Design review: a minibinder for a Neptunomonas gp436 family protein

The binder covered a mostly helical surface of the target, a gp436 family protein from Neptunomonas, where alanines and a phenylalanine lay among arginines and acidic side chains. All structures and binding outcomes here came from computation, and none was measured.

Target sequence: MAYIDTDFLIERFGERELLRLTDRSNTGAIVESVIDSAITDAESVIDSYVGNRYATPLVEAATTSAIKRACADITRYRLYDDKCPETVEKRNQEALLFLKDVSAGRATLGNVDPSGVSTTGEIVTARNAKDRVFRLANMEGY

Starting binder, 84 residues: GFEEAMELADRLAPEPYLSVARYEAKSLLDEAENAKYRKGSEEIMRKILREIREAIENNEGEARELFERVYDFAEEEARRVFGQ

Modelled complex:
């Protein structure tokens, strides 16, 4: 399942940039195969970071706005072979830092339970996060 | 400018638990900067401002404050570029 598509990229970066980066033979049209290859690469990068905590490919609920934006930023970076503007490179770096935080459990992807290592370590229930106290209450009774 | 807004995001949202908000804020700022030079730039900027407002509404605390500051910056830039 693709996290983004060409239309998402056009909306974010504009048709002109994508045309310039993909139309190597000067045909006048965005080359979809170049886009699709770069998206696939970006998806692999994302999956490599979050796969220790989430089933990949990510389900719809875990494919948050941040994930889609990261996929777009990484895709854009991959479309620039050897001459990458500093801003594009910076956006890629920021995306990877975000993904690193998800991988380490410092950030989560929406309400989806991780498929791997727990992000909080020890949890009784989500509702009990504030009330998770083994002090006196749980042995209280008789 | 743009660099100042990015640095502001780092200052207002330094903690790892704010990582999502910080990343999205920077993404929106970058998109706003690029919008100034695109065909249909005013319409695009209006869409971005709408997205930032939605982020404000969907967040609380430090994340909300961050998006509020991002909105103010983007709106000021829109007025500077498209102002009447």
């Amino acid at each position: 399942m693709a996290y983004i598509d060409t239309d998402f990229l056009i909306e974010r970066f504009g048709e002109r940039e994508l045309l310039r980066l993909t139309d190597r033979s000067n045909t006048g049209a965005i080359v979809e195969s170049v886009i699709d290859s770069a998206i696939t690469d970006a998806e692999s990068v994302i999956d490599s970071y979050v796969g220790n905590r989430y089933a990949t490919p990510l389900v719809e609920a875990a494919t948050t706005s941040a994930i889609k934006r990261a996929c777009a930023d990484i895709t854009r970076y991959r479309l620039y072979d050897d001459k990458c503007p500093e801003t594009v490179e910076k956006r890629n770096q920021e995306a990877l830092l975000f993904l690193k935080d998800v991988s380490a459990g410092r950030a989560t992807l929406g309400n989806v339970d991780p498929s791997g290592v727990s992000t909080t370590g020890e949890i009784v229930t989500a509702r009990n996060a504030k009330d998770r106290v083994f002090r006196l209450a749980n042995m209280e009774g008789y | 400018g743009f660099e100042e807004a990015m640095e502001l995001a780092d200052r207002l949202a330094p903690e790892p638990y704010l990582s999502v908000a910080r990343y999205e804020a920077k993404s929106l700022l970058d998109e706003a900067e690029n919008a100034k030079y695109r065909k249909g730039s005013e319409e695009i900027m209006r869409k971005i401002l709408r997205e930032i407002r939605e982020a404000i509404e969907n967040n609380e605390g430090e994340a909300r404050e961050l998006f509020e500051r991002v909105y103010d910056f983007a709106e000021e830039e829109a007025r500077r570029v498209f102002g009447q």

The binder's second helix ran across this surface, from the target's Arg106 past Phe98 to Arg69 and Arg12. Each variant was built from and compared with the baseline, the best design up to that point.

Variant 1. Y23R and S27N changed the middle of helix 2. Tyr23 had rested against the target's Arg69, Ala70, Glu94, Ala95 and Phe98, hydrogen bonding to Asp73 and the backbone of Arg69 and Ala70. Ser27 had hydrogen bonded to the target's Arg12 and Arg69. Predicted affinity was far lower, and the complex could not be modelled reliably. Losing the ring was a plausible cause, but the mutations were not separated.

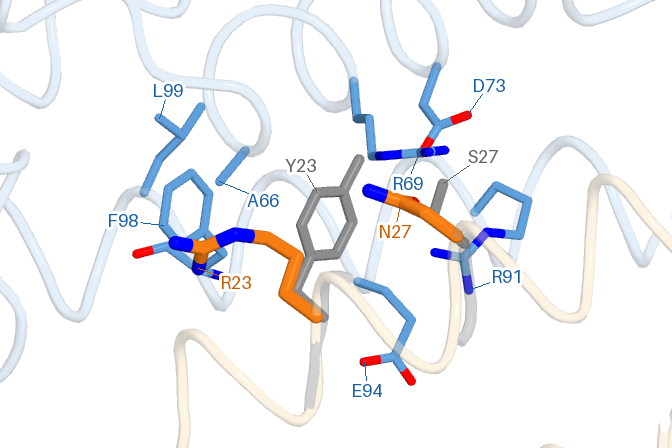
Y23R and S27N laid onto the earlier pose near the target's Arg69, Asp73 and Phe98, with old side chains gray, new ones orange and target residues blue. In every panel, a dashed line is a polar contact in that particular model; the description keeps to bonds found in a majority of the models.

Variant 2. M45I in helix 3 and E76R in helix 4 replaced binder residues with no steady target contact. The modelled interaction got stronger, and both mutations entered the baseline. Neither new side chain engaged the target, although the binder's Ser27 now leaned against the target's Arg69 and its Glu24 left Ala66. The contacts did not explain the gain or show which mutation mattered.

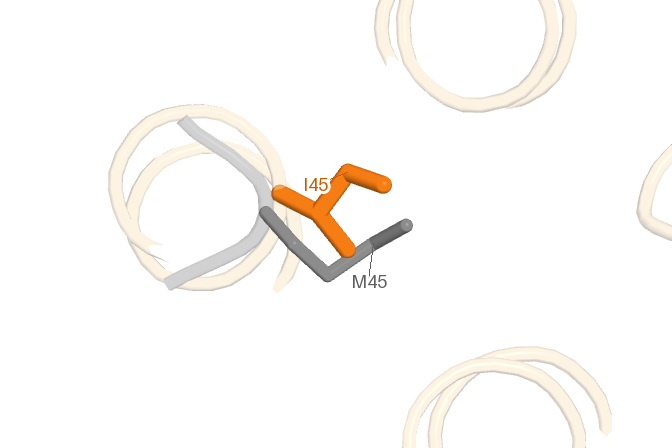
M45I, with the old binder laid onto the new pose and no target residue close enough to draw.

Variant 3. R11L changed a helix 1 arginine that grazed the target's Met139 and Tyr142, while Y23K replaced the tyrosine lying between Arg69 and Phe98. The pair was computed to be highly unfavorable, leaving no dependable placement. Lysine, like arginine, probably could not reproduce the ring's broad contact, though R11L may have contributed.

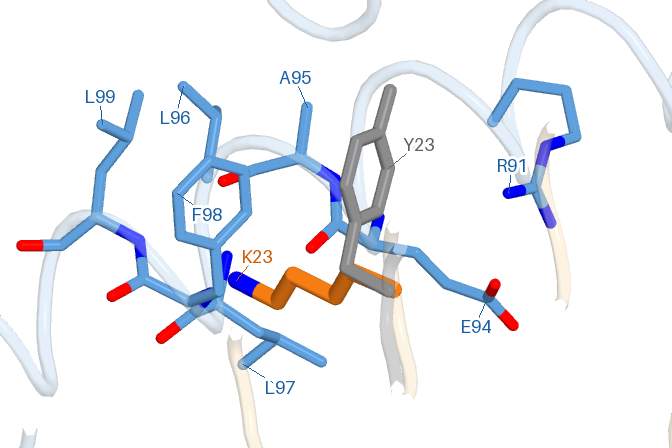
Y23K laid onto the earlier pose beside the target's Glu94, Ala95 and Phe98.

Variant 4. L28S and K47R altered Leu28 in helix 2, which lay against the target's Arg69, and Lys47 in helix 3, which formed a salt bridge with its Glu11. Together they were predicted to weaken binding greatly, and the binder's position became uncertain. Since K47R preserved the charge, the lost leucine contact seemed the likelier cause.

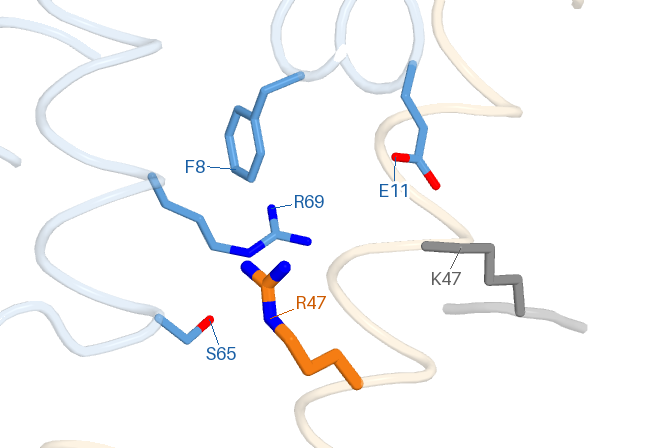
K47R laid onto the earlier pose near the target's Glu11, Ser65 and Arg69.

Variant 5. P16A and E31V changed opposite ends of the helix 2 contact surface. Pro16 had touched the target's Arg106, and Glu31 had touched Arg12 and formed a salt bridge with Arg69. The modelled interaction got much weaker. Ala16 and Val31 still met Arg106 and Arg12 respectively, but the salt bridge disappeared, as did hydrogen bonds from the binder's Tyr17 to Arg106 and Ser27 to Arg69. Either a looser helix start or a nonpolar group beside the arginines could have been responsible.

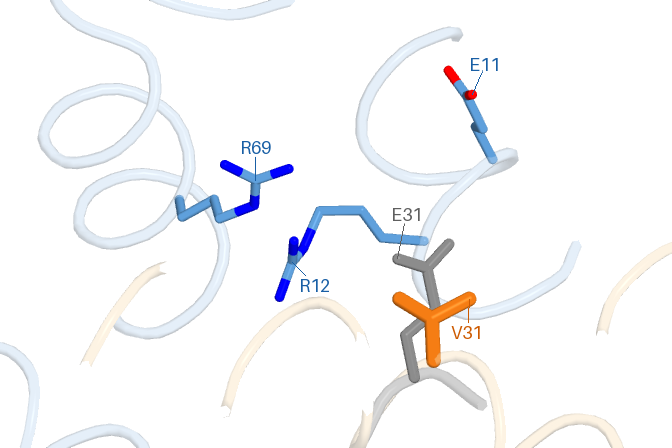
E31V with the target's Glu11, Arg12 and Arg69.

Variant 6. L28E alone replaced the leucine lying against the target's Arg69. Predicted affinity fell sharply, and no reliable binding arrangement emerged. An acid might seem a natural partner for arginine, but this position apparently needed nonpolar bulk, whether to cradle Arg69 or to support the binder's fold.

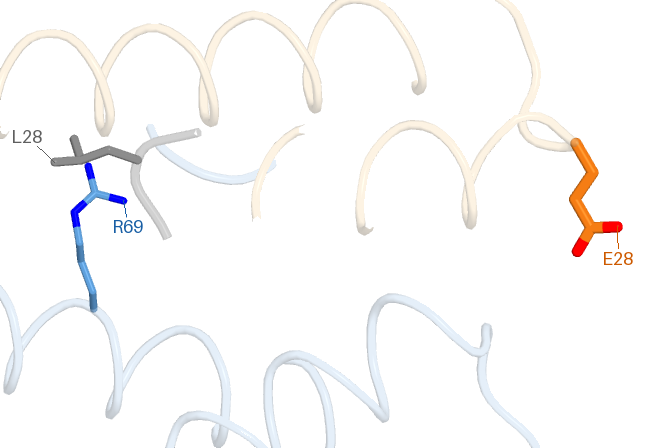
L28E laid onto the earlier pose next to the target's Arg69.

Variant 7. S19A removed the hydroxyl from a helix 2 serine that touched the target's Phe98 and Asp101 and hydrogen bonded to the latter. This was computed to be very unfavorable. Ala19 kept only a simple contact with Asp101, and the binder shifted. The hydroxyl had probably helped fix the helix in place.

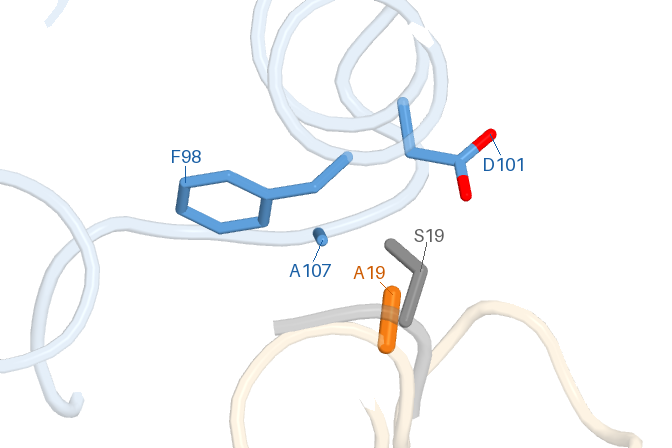
S19A with the target's Phe98, Asp101 and Ala107.

Variant 8. Y17A shortened a helix 2 residue whose backbone hydrogen bonded to the backbone of the target's Arg106. Predicted affinity was lower. Ala17 merely brushed Arg106 and Ala107, without that bond. Alanine has the same backbone groups, so the tyrosine side chain may have helped indirectly by positioning them.

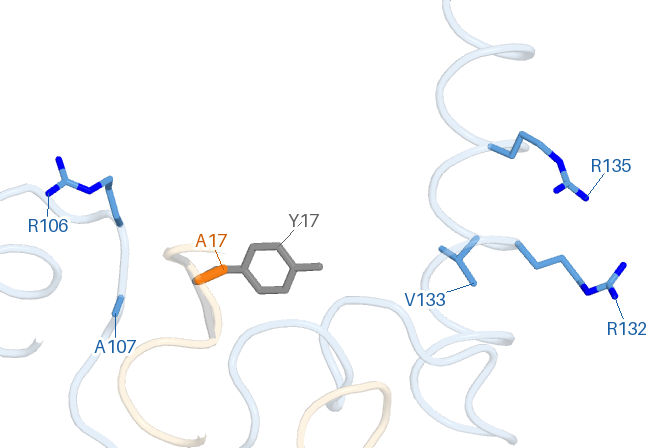
Y17A with the target's Arg106, Ala107 and Arg132.

Variant 9. P16G replaced the proline touching the target's Arg106. The modelled interaction weakened greatly. Gly16 made only glancing contact with Asp101 and Arg106, suggesting that proline's ring had supplied useful surface, rigidity or both.

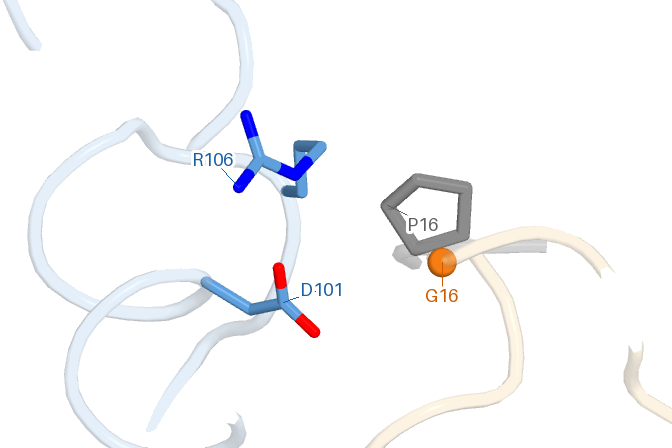
P16G with the target's Asp101 and Arg106.

Variant 10. R11D reversed the charge of the binder arginine that grazed the target's Met139 and Tyr142, and D30E lengthened a helix 2 aspartate resting against Arg91. Binding was predicted to be much weaker. Glu30 added a salt bridge with Arg91, but Asp11 made no steady contact and the binder's Ser27 lost its hydrogen bond to Arg69. The new ion pair evidently did not offset the costs, which could not be assigned to either mutation.

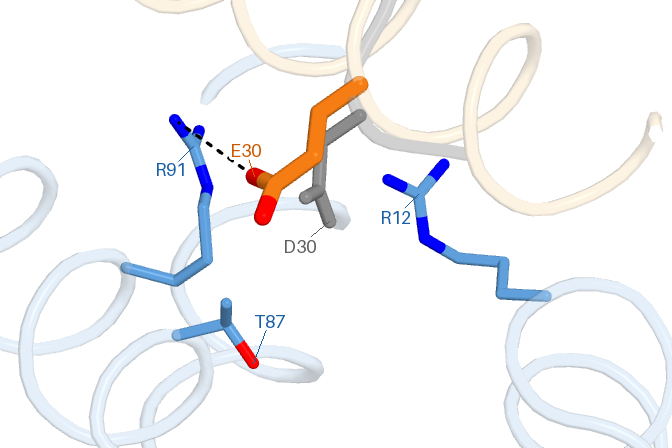
D30E with the target's Arg12, Thr87 and Arg91.

Variant 11. P14Y changed a binder loop proline with no steady target contact, and V20L enlarged a helix 2 valine touching the target's Phe98. The combination was computed to be strongly unfavorable. Leu20 still met Phe98 and Tyr14 found no lasting partner, but the binder moved. Crowding at Phe98 or a reshaped loop could have displaced it.

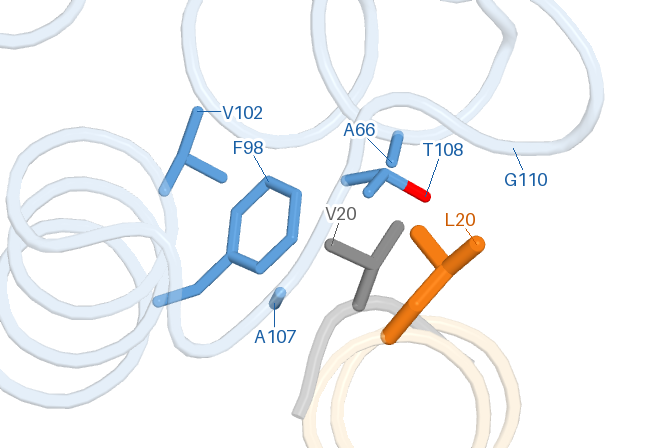
V20L with the target's Ala66, Phe98 and Val102.

Variant 12. A13M enlarged a binder loop alanine with no steady target contact, while L28D replaced the leucine beside the target's Arg69. Predicted affinity was far lower, with no trustworthy pose. This agreed with the other polar replacements of Leu28, although the effect of A13M remained unknown.

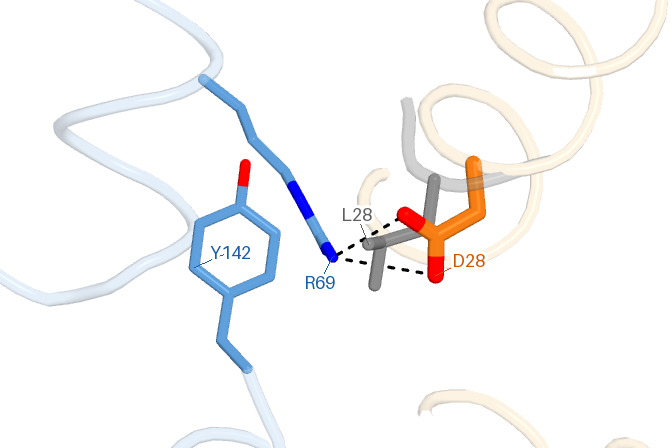
L28D with the target's Arg69 and Tyr142.

Variant 13. E24F replaced a helix 2 glutamate that, in the baseline, hydrogen bonded to the target's Ser65. The mutation was predicted to weaken binding substantially. Phe24 settled against Arg69 instead, and the pose shifted. The new nonpolar contact apparently could not replace a polar link that helped align the helix.

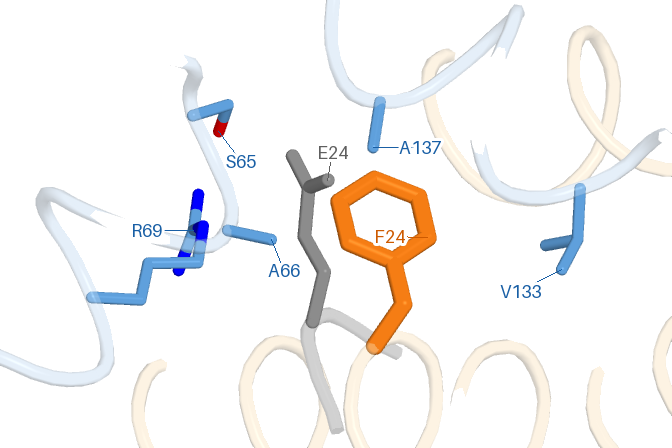
E24F with the target's Ser65, Ala66 and Arg69.

Variant 14. Y23I replaced the tyrosine that touched the target's Phe98 and hydrogen bonded to Asp73, and E60R changed a binder loop residue with no steady target contact. The modelled interaction was far weaker, and its geometry was uncertain. Isoleucine's lack of a ring and hydroxyl was the likelier cause, though E60R was not tried alone.

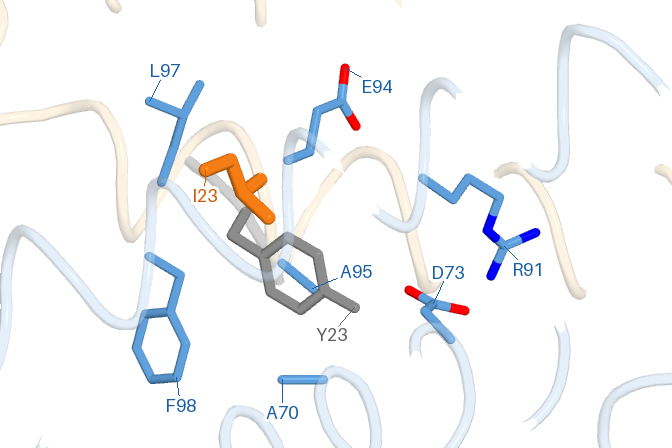
Y23I with the target's Ala70, Asp73, Ala95 and Phe98.

Variant 15. P16D put an acid in place of the proline touching the target's Arg106. Predicted affinity dropped steeply. Asp16 touched Arg106 and formed a salt bridge with it, but also sat near the like-charged Asp101. The binder shifted, its Glu24 met the target's Ala66, and its Tyr17 lost the backbone bond to Arg106. Repulsion may have added to the cost of losing proline's rigidity.

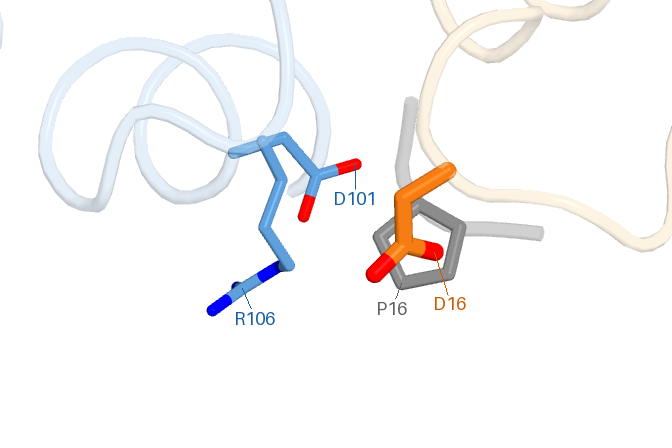
P16D with the target's Asp101 and Arg106.

Variant 16. Y17E and E24L changed the binder residues that hydrogen bonded to the target's Arg106 backbone and Ser65, respectively. They were computed to be highly unfavorable together. The binder adopted a different pose, with Glu17 lacking steady contact and Leu24 against Phe98. Both original links were gone, so either loss could have mattered.

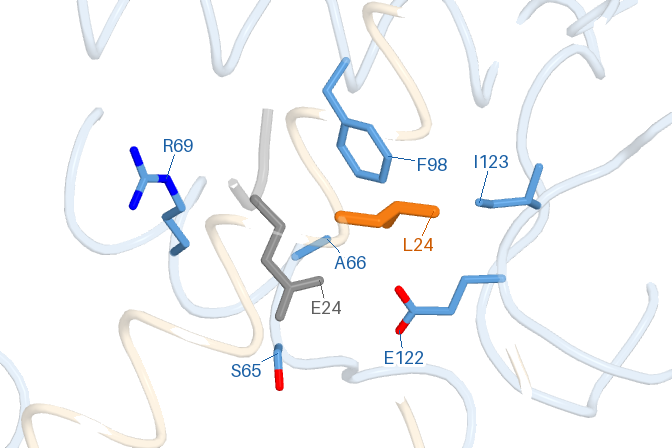
E24L with the target's Ser65, Arg69 and Phe98.

Variant 17. Y23L alone replaced the tyrosine spanning the target's Arg69, Asp73 and Phe98. Binding was predicted to weaken greatly, and the binder could not be placed with confidence. With no second mutation involved, this suggested that hydrophobicity was insufficient and that the site needed tyrosine's flat ring, its hydroxyl or both.

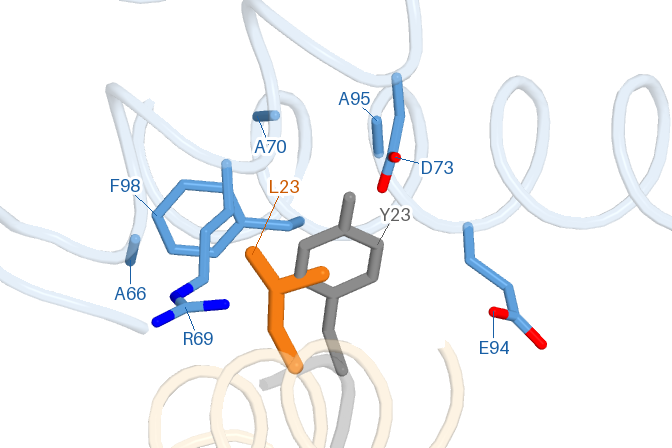
Y23L laid onto the earlier pose among the target's Arg69, Asp73, Ala95 and Phe98.

Variant 18. E31S shortened the helix 2 glutamate that touched the target's Arg12 and formed a salt bridge with Arg69. Predicted affinity was higher, and this became the baseline. Ser31 hydrogen bonded to both arginines, and the binder's Ser27 gained a backbone hydrogen bond with Arg69. A small polar side chain probably let the helix sit more snugly while still offering hydrogen bonds, which the earlier valine could not.

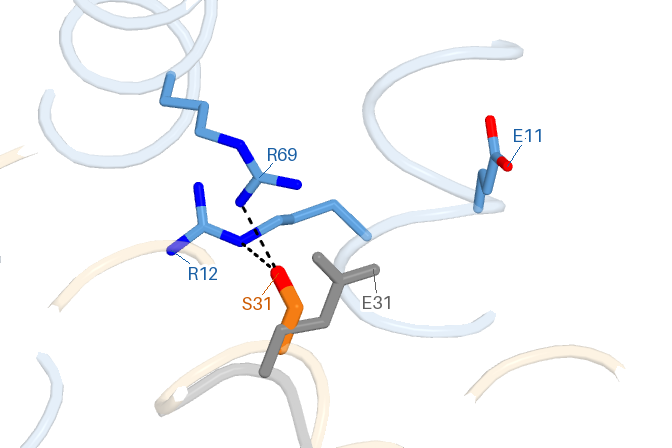
E31S with the target's Glu11, Arg12 and Arg69.

The best design overall was variant 18, carrying M45I, E76R and E31S. Its interface was modelled with confidence, and its predicted affinity was far higher than that of the starting binder.

Final sequence: GFEEAMELADRLAPEPYLSVARYEAKSLLDSAENAKYRKGSEEIIRKILREIREAIENNEGEARELFERVYDFAEREARRVFGQ

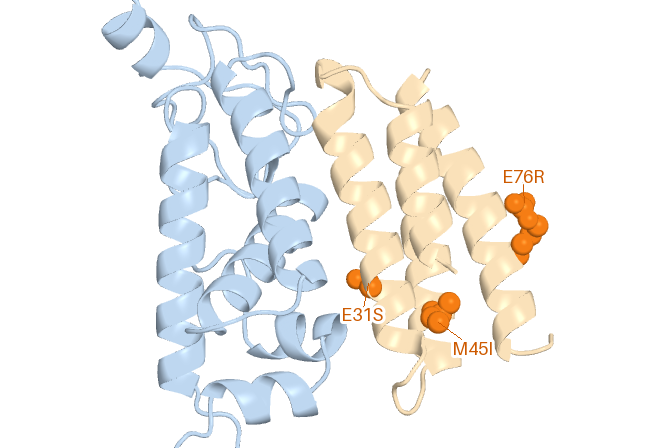
The final complex, with the target pale blue, the binder pale orange and side chains that differ from the start as orange spheres.

The predictions favored a binder anchored through helix 2. At its center, they called for Tyr23, with its ring against the target's Ala70, Ala95 and Phe98 and its hydroxyl available to Asp73. Toward the helix start, they favored rigid Pro16 and aromatic Tyr17 at the target's Arg106, and Ser19's hydroxyl at Asp101. Further along, they preferred polar Glu24 at the target's Ser65, nonpolar Leu28 against Arg69, and a small hydroxyl at position 31, joining Ser27 in bonding to Arg12 and Arg69. Binder residues Val20, Ser27, Asp30 and Lys47 were changed only in pairs, so their individual requirements stayed uncertain.

The predictions argued against replacing Tyr23 with aliphatic or basic residues, making position 28 polar, or putting a large hydrophobe at position 24. They also discouraged adding acids merely because a target arginine was near. On this surface, they favored close fit and well-placed hydrogen bonds over extra salt bridges.